Q: The target is a DNA-binding protein from Actinomycetes, possibly one domain of a longer chain.
Target sequence: MPEAEGGPELLSLSEVARRVVAEGIETRMSHQRVSQLSREDPAFPPVVLVGRSKVVDWRLAGPYFKARVKRQGQRTDIKPDEREPNEA
Starting binder, a 92-residue minibinder: SLKELDREIRSILRIIARIAIERAKSEKELLDIIENLAEPFVKEKARENGISEAEAWLRFFDHVELKWKEIYRRMKAYRRARGEPVEEEEAQ

In silico complex, binder last:
């Protein structure tokens, strides 16, 4: 059955910034950066106004930010080595 | 201590913001410059305080958030005094 019982997880844009960092997607992310992306990137997930707060479903935002990291990670210093680190 | 870290963040942000205010042409660029100037400080303080870089950045951005309206207003005022446009953004 494909219906996930978690349902949407609505986060404010500030909470999105914190979650991106907490889940290790990026080392840094600010509310101001998330807000700018929500206005400028057509691929940003749908944003809903709840009162005066903008919220987005983390089930959509998480993959969005992960995909952005991969595109930004086209840096020339990307290491081909995918070995898991051993905890020394 | 993390209390000392917060004091140091307030001090360095004052300096960084002044520089960024004079260089930025948009709200996005303002944040970009602040992040770039802060990076060596944040990395050093993460190491000195035994916290992750992610945690150090979160603390830094908490301070930026508290001051953001003021910093952005100052950037707009600086550019306006010089007759230079700012990225259009409806304040209301």
């Amino acid at each position: 059955m494909p219906e996930a019982e978690g349902g949407p997880e609505l986060l404010s844009l500030s909470e999105v910034a914190r979650r991106v960092v907490a889940e290790g997607i990026e080392t840094r992310m600010s509310h101001q950066r998330v807000s700018q992306l929500s206005r400028e990137d057509p691929a940003f997930p749908p944003v809903v106004l709840v009162g005066r707060s903008k919220v987005v479903d983390w089930r959509l935002a998480g993959p969005y930010f992960k995909a952005r990291v991969k595109r930004q990670g086209q840096r020339t210093d990307i290491k081909p080595d995918e070995r898991e680190p051993n905890e020394a | 201590s993390l209390k000392e870290l917060d004091r140091e963040i307030r001090s360095i942000l004052r300096i960084i913001a002044r520089i960024a205010i004079e260089r930025a042409k948009s709200e996005k660029e303002l944040l970009d410059i602040i992040e770039n100037l802060a990076e060596p400080f944040v990395k050093e303080k993460a190491r000195e305080n035994g916290i992750s870089e992610a945690e150090a950045w979160l603390r830094f951005f908490d301070h930026v958030e508290l001051k953001w309206k003021e910093i952005y207003r100052r950037m707009k005022a600086y550019r306006r005094a010089r007759g230079e446009p700012v990225e259009e953004e409806e304040a209301q």
How far can the results be trusted?

A: Structures and outcomes alike are computed, and no binding has been measured.

Q: The first variant is L31I, in helix 2 of the binder. How does it compare with the starting design?

A: It comes out far ahead in the prediction and becomes the current lead. The starting design has no clearly predicted placement on the target, so Leu31 has no contacts to describe. In the variant, the binder's Ile31 lies against the target's Gln32, Arg33 and Gln36. Leucine and isoleucine are equally greasy and differ only in shape, and the contacts don't show why that matters so much.

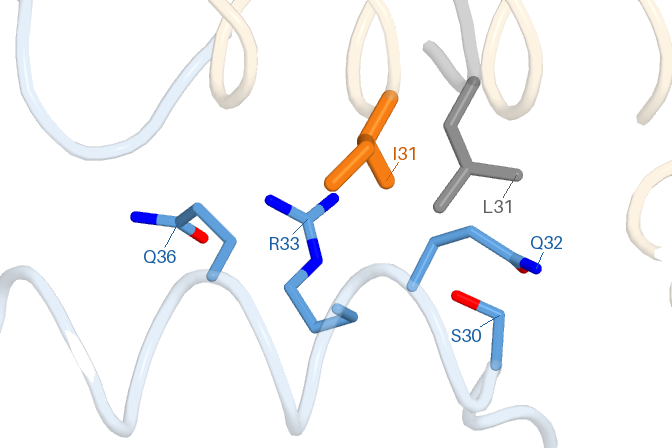
Close-up of L31I, with the old side chain in gray, the new one in orange and target residues Ser30, Gln32, Arg33 and Gln36 in blue. Here and below, any dashes link polar atoms that lie close in one sampled model; the text counts only contacts that most of the models share.

Q: With Ile31 kept, what does E65N do in helix 3?

A: This substitution is computed to be strongly unfavorable, so the current lead stays. There, the binder's Glu65 only grazes the target's His31 and Gln32. With Asn65, the model no longer settles on a clear placement. Asparagine is shorter and uncharged, which may suit this spot less well, though such light contacts hardly account for so large a drop.

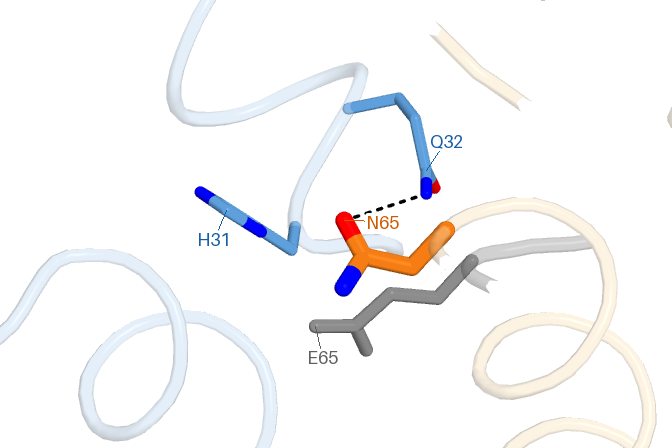
Close-up of E65N, with target residues His31 and Gln32.

Q: Back in helix 2, what about E35Y?

A: The variant is a far poorer predicted binder, and the lead is unchanged. Glu35 of the binder rests on the target's Arg28 and forms salt bridges with both Arg28 and Arg33. Tyr35 leaves no clear docked arrangement. The likely reason is charge: tyrosine is neutral and cannot pair with two arginines as glutamate does.

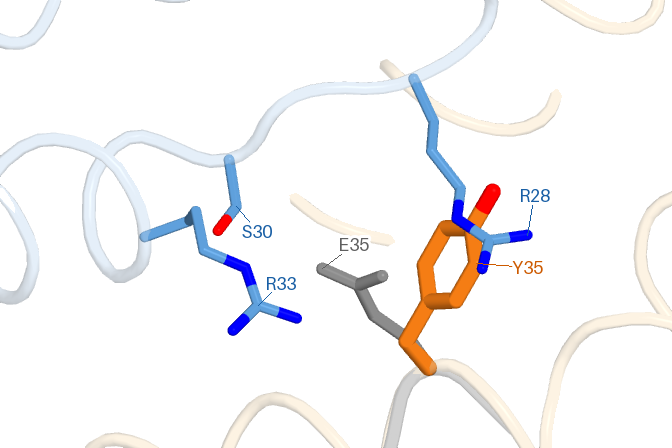
Close-up of E35Y laid onto the earlier design's pose, with target residues Arg28, Ser30 and Arg33.

Q: Next is a double variant, D32V/F61W, with one substitution in helix 2 and one in helix 3. Where does it land?

A: Far behind in the prediction, so neither substitution is carried forward. In the current lead, the binder's Asp32 makes a salt bridge with the target's Arg33, while its Phe61 sits against Arg28, Met29 and Ser30. The pair yields no dependable pose. Valine gives up a negative charge and tryptophan is bulkier than phenylalanine; either could hurt, and this variant cannot separate them.

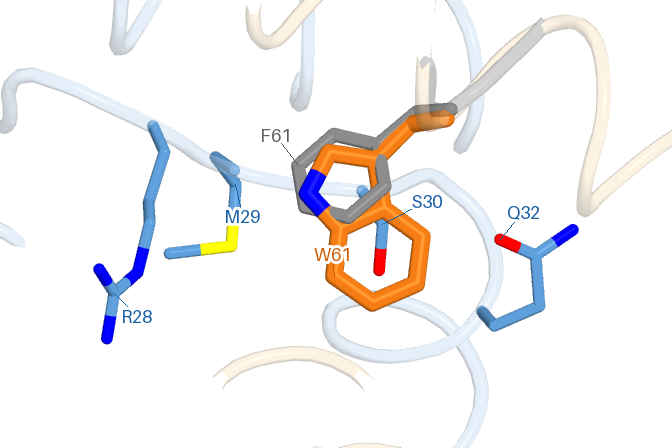
Close-up of F61W laid onto the earlier design's pose, with target residues Arg28, Met29, Ser30 and Gln32.

Q: Does a smaller polar residue fare any differently at position 35, as in E35N?

A: No, it scores far below the current lead in the prediction, and Glu35 stays. The salt bridges to the target's Arg28 and Arg33 are again what is at stake, and again no clear placement emerges. Asparagine is polar but carries no charge, so polarity alone is probably not enough between these arginines.

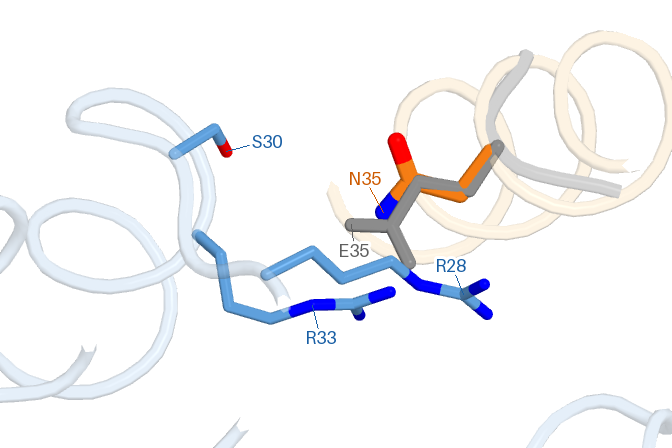
Close-up of E35N laid onto the earlier design's pose, with target residues Arg28, Ser30 and Arg33.

Q: And E35A, which trims the side chain to almost nothing?

A: That is also computed to be far less favorable, leaving the current lead in place. Alanine can neither pair with the target's Arg28 and Arg33 nor cover Arg28 as the longer glutamate does. The model finds no convincing pose, which fits the idea that the negative charge matters here.

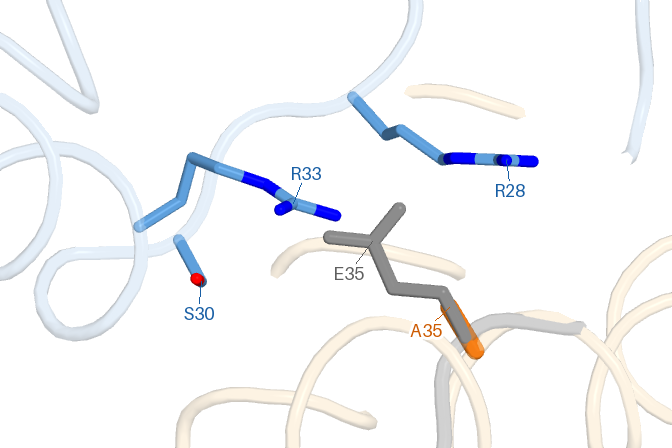
Close-up of E35A laid onto the earlier design's pose, with target residues Arg28, Ser30 and Arg33.

Q: Moving to helix 3, what happens with A54Y?

A: The tyrosine variant falls far behind in the prediction and is dropped. In the current lead, the binder's small Ala54 lightly brushes the target's Val21 and Thr27. Tyr54 comes with no reliable placement. A side chain this much larger probably lacks room where alanine sits so near the target.

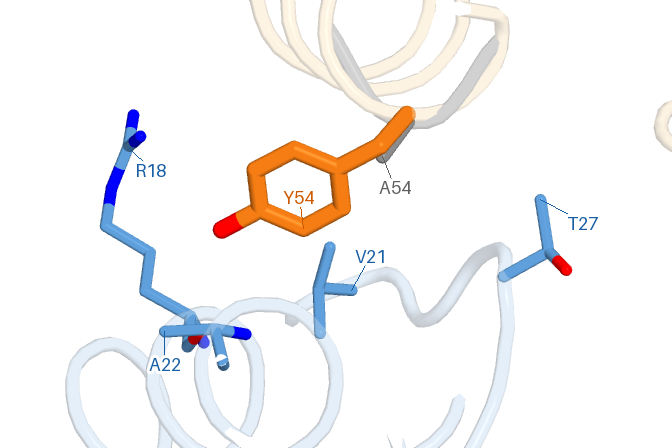
Close-up of A54Y laid onto the earlier design's pose, with target residues Arg18, Val21, Ala22 and Thr27.

Q: One position earlier in the same helix, how does E53N do?

A: It is a far poorer predicted binder, and Glu53 is retained. Yet the binder's Glu53 has no lasting contact with the target in the current lead, and Asn53 gives no clear pose to compare. The interface contacts therefore don't explain the result.

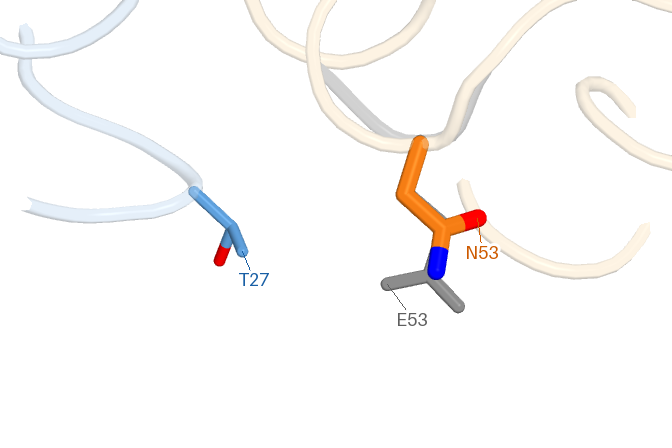
Close-up of E53N, with target residue Thr27.

Q: Further along helix 3, what does L58M change?

A: The variant comes out ahead in the prediction, by a plain margin, and becomes the current lead. Before and after, the binder's residue 58 leans on the target's Arg18. Methionine is also greasy but more flexible than leucine, which may help it lie along the arginine; the contact itself looks the same.

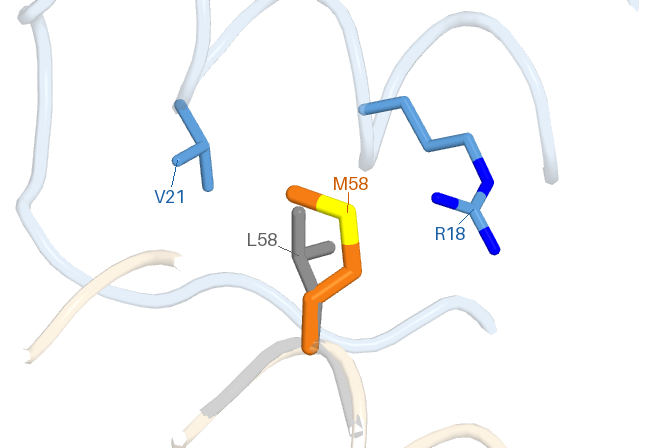
Close-up of L58M, with target residues Arg18 and Val21.

Q: With Met58 in place, how does the double variant E39N/E89D do, changing helix 2 and a loop?

A: Much worse: it scores far below the current lead in the prediction. The binder's Glu39 holds a salt bridge with the target's Arg28, and its Glu89 just reaches Arg39. No clear pose survives the two changes. Asparagine removes a charge while aspartate keeps one, so E39N is the more suspect half, but the two are not separated here.

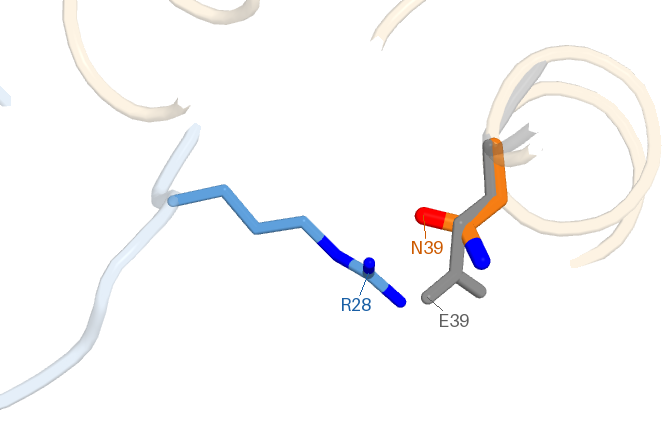
Close-up of E39N laid onto the earlier design's pose, with target residue Arg28.

Q: Another pair follows, I33L/Y78R, in helices 2 and 3. Is it carried forward?

A: Yes, it is the better predicted binder and the new current lead. Neither position has a steady contact with the target, before or after. The first substitution swaps one greasy side chain for another, and the second puts a positive charge in place of an aromatic ring. The contacts don't explain the gain, and it cannot be assigned to either one.

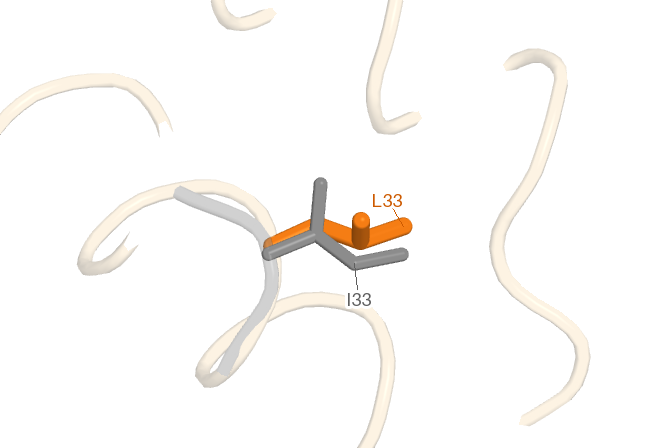
Close-up of I33L, with no target residue near enough to be drawn.

Q: What if position 39 keeps its charge but loses some length, as in E39D?

A: The prediction puts it level with the current lead, so Glu39 stays. Asp39 makes the same salt bridge with the target's Arg28 that Glu39 makes. The shared negative charge is the simplest explanation for the tie, with side-chain length mattering little.

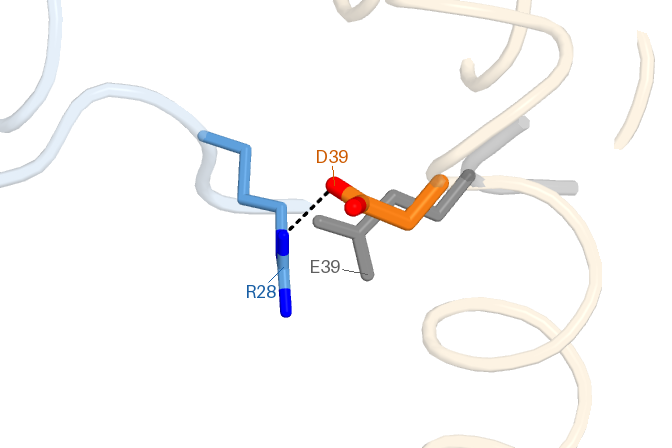
Close-up of E39D, with target residue Arg28.

Q: D32G now changes position 32 on its own. What does the model make of it?

A: It is computed to be strongly unfavorable, and the lead does not move. The binder's Asp32 pairs with the target's Arg33, and glycine has no side chain to do so. No clear placement remains. Losing the charge is a likely cause, although glycine also loosens helices, which could add to the harm.

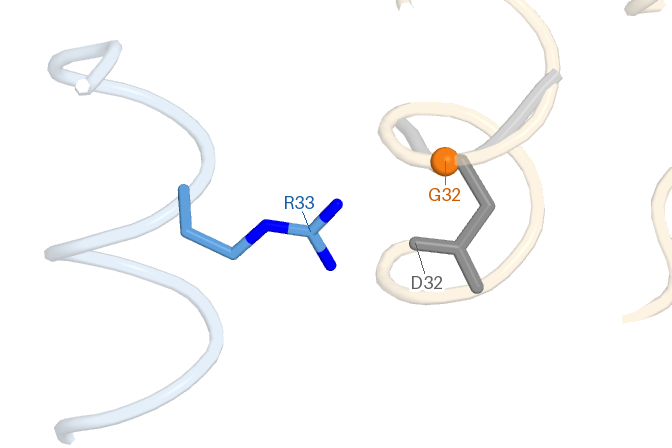
Close-up of D32G laid onto the earlier design's pose, with target residue Arg33.

Q: Could a large aromatic ring cover the arginines at position 35, as in E35W?

A: Not according to the prediction, where this variant trails the current lead by a wide margin. The binder's Glu35 still bridges the target's Arg28 and Arg33, and Trp35 leaves the model without a clear pose. Tryptophan offers a broad surface but no negative charge, and that seems a poor exchange here.

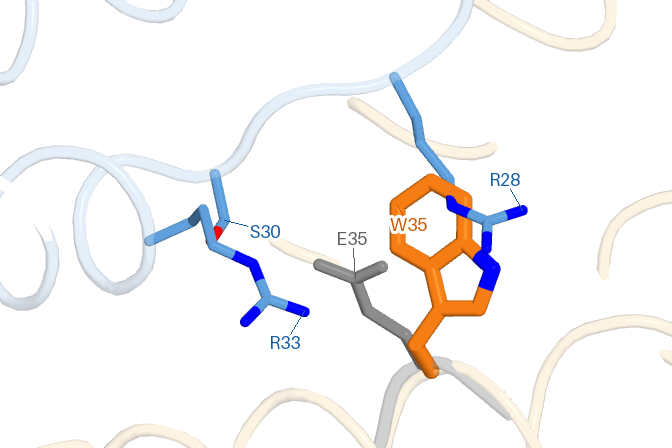
Close-up of E35W laid onto the earlier design's pose, with target residues Arg28, Ser30 and Arg33.

Q: Two positions on, what about L37R?

A: This one comes out plainly ahead in the prediction and becomes the current lead. Neither Leu37 nor Arg37 of the binder touches the target steadily, so the interface gives no reason for the gain. Any benefit presumably arises indirectly, by a route the contacts don't reveal.

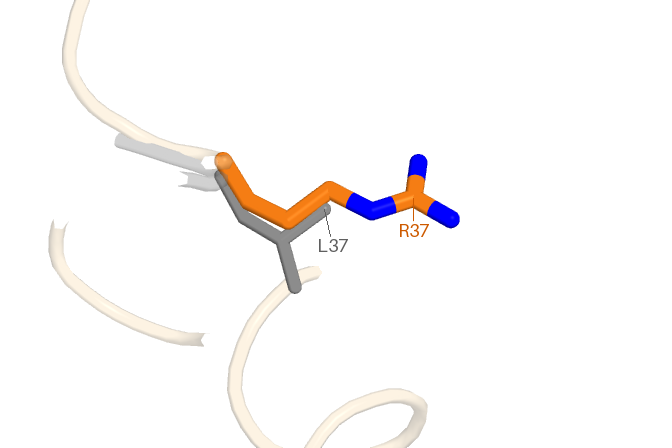
Close-up of L37R, with no target residue near enough to be drawn.

Q: With Arg37 included, how does W57Q in helix 3 fare?

A: It is a far poorer predicted binder, so Trp57 stays. Gln57 still lies against the target's Arg28, as Trp57 does. Elsewhere, though, the binder's Phe61 loses its contacts with Arg28 and Met29, and the binder's Glu87 ends up near the target's Glu40, where like charges repel. Glutamine lacks tryptophan's broad aromatic surface, which may be what helps hold this region together.

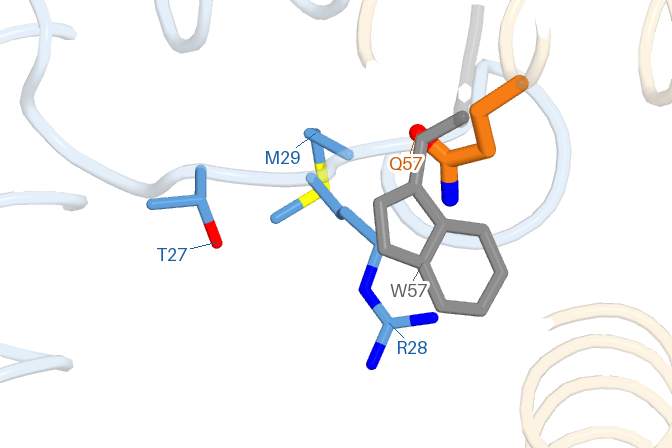
Close-up of W57Q, with target residues Thr27, Arg28 and Met29.

Q: What does the double variant D32E/E35K do in helix 2?

A: It drops far below the current lead in the prediction, and neither substitution is kept. Asp32 pairs with the target's Arg33, and Glu35 with Arg28 and Arg33; the variant has no clear pose. D32E preserves the charge, while E35K sets a positive side chain among arginines, so repulsion is a plausible cause. The separate effect of D32E stays unknown.

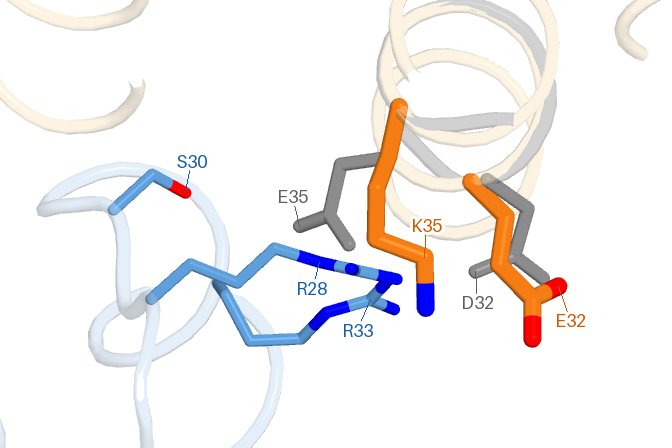
Close-up of D32E/E35K laid onto the earlier design's pose, with target residues Arg28, Ser30 and Arg33.

Q: Does position 61 need its ring? What does F61L show?

A: The leucine variant lands far behind in the prediction, and Phe61 remains. In the current lead, that phenylalanine covers the target's Arg28, Met29 and Ser30; with Leu61, no clear placement is found. Leucine is greasy too, but smaller and not aromatic, so it probably covers this patch less well.

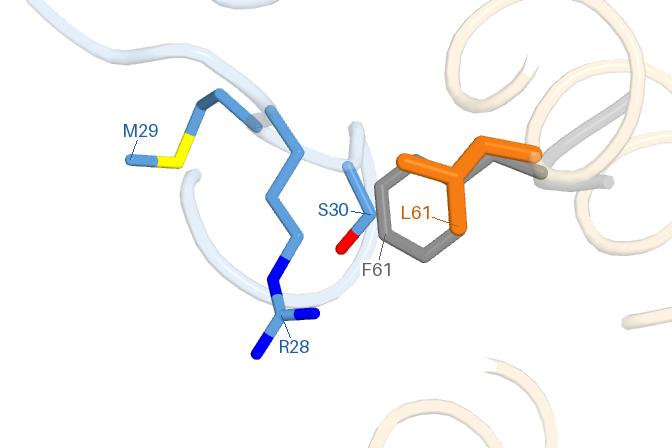
Close-up of F61L, with target residues Arg28, Met29 and Ser30.

Q: And E65L, returning to position 65 with a greasy side chain?

A: That is computed to be far less favorable, so Glu65 is retained. In the current lead, the binder's Glu65 hydrogen-bonds to the target's His31 and Gln32. Leu65 merely rests on His31, and the binder's Glu87 again comes close to the target's Glu40. Leucine cannot form side-chain hydrogen bonds, which probably accounts for part of the loss.

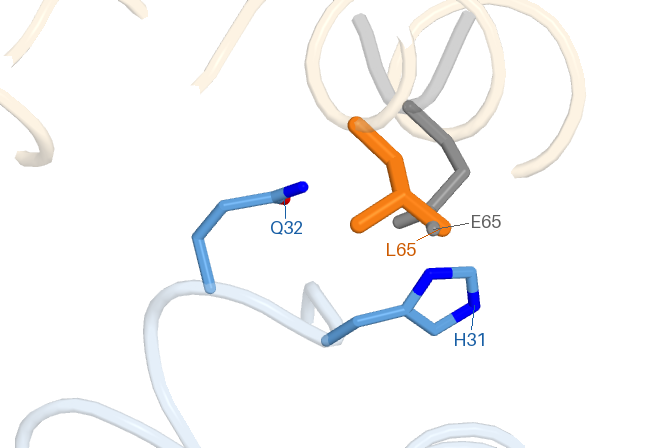
Close-up of E65L, with target residues His31 and Gln32.

Q: Which design is best overall, then?

A: The L37R variant, which also carries L31I, L58M and I33L/Y78R. It is predicted to be far better than the starting design.
Final binder sequence: SLKELDREIRSILRIIARIAIERAKSEKELIDLIENRAEPFVKEKARENGISEAEAWMRFFDHVELKWKEIYRRMKARRRARGEPVEEEEAQ

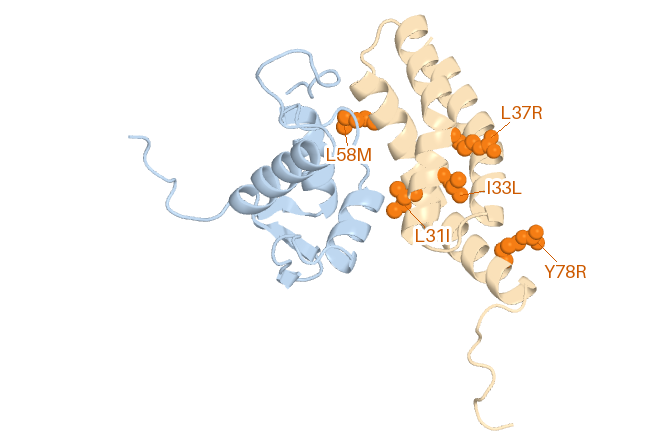
The whole final complex, with the target in pale blue, the binder in pale orange and the side chains that differ from the start as orange spheres.

Q: What does this target want from a binder?

A: The predictions favor negative charge from helix 2, facing the target's arginines. Position 35 is the clearest case: glutamate bridges Arg28 and Arg33, and tyrosine, asparagine, alanine, tryptophan and, alongside D32E, lysine all fall far behind. Position 39 should stay acidic, since aspartate matches glutamate; asparagine fails there only in company with E89D. Aspartate is the safe choice at 32, where glycine does badly and glutamate has no test of its own.

Helix 3 supplies aromatic cover. Trp57 and Phe61 lie over Arg28, and Phe61 also reaches Met29 and Ser30. Glutamine at 57 and leucine at 61 are both predicted to be much worse, while tryptophan at 61 is unresolved because it came with D32V. Glu65 suits His31 and Gln32 better than asparagine or leucine does.

Among the greasy contacts, isoleucine is favored at 31, against Gln32, Arg33 and Gln36, and methionine at 58, beside Arg18. Position 54 is better left small than filled with tyrosine.

What to avoid is losing or reversing the acids that face the arginines, shrinking the aromatic residues, and bringing the binder's own acids close to Glu40. Positions away from the interface also deserve care: E53N hurts and L37R helps in the prediction, and the contacts explain neither.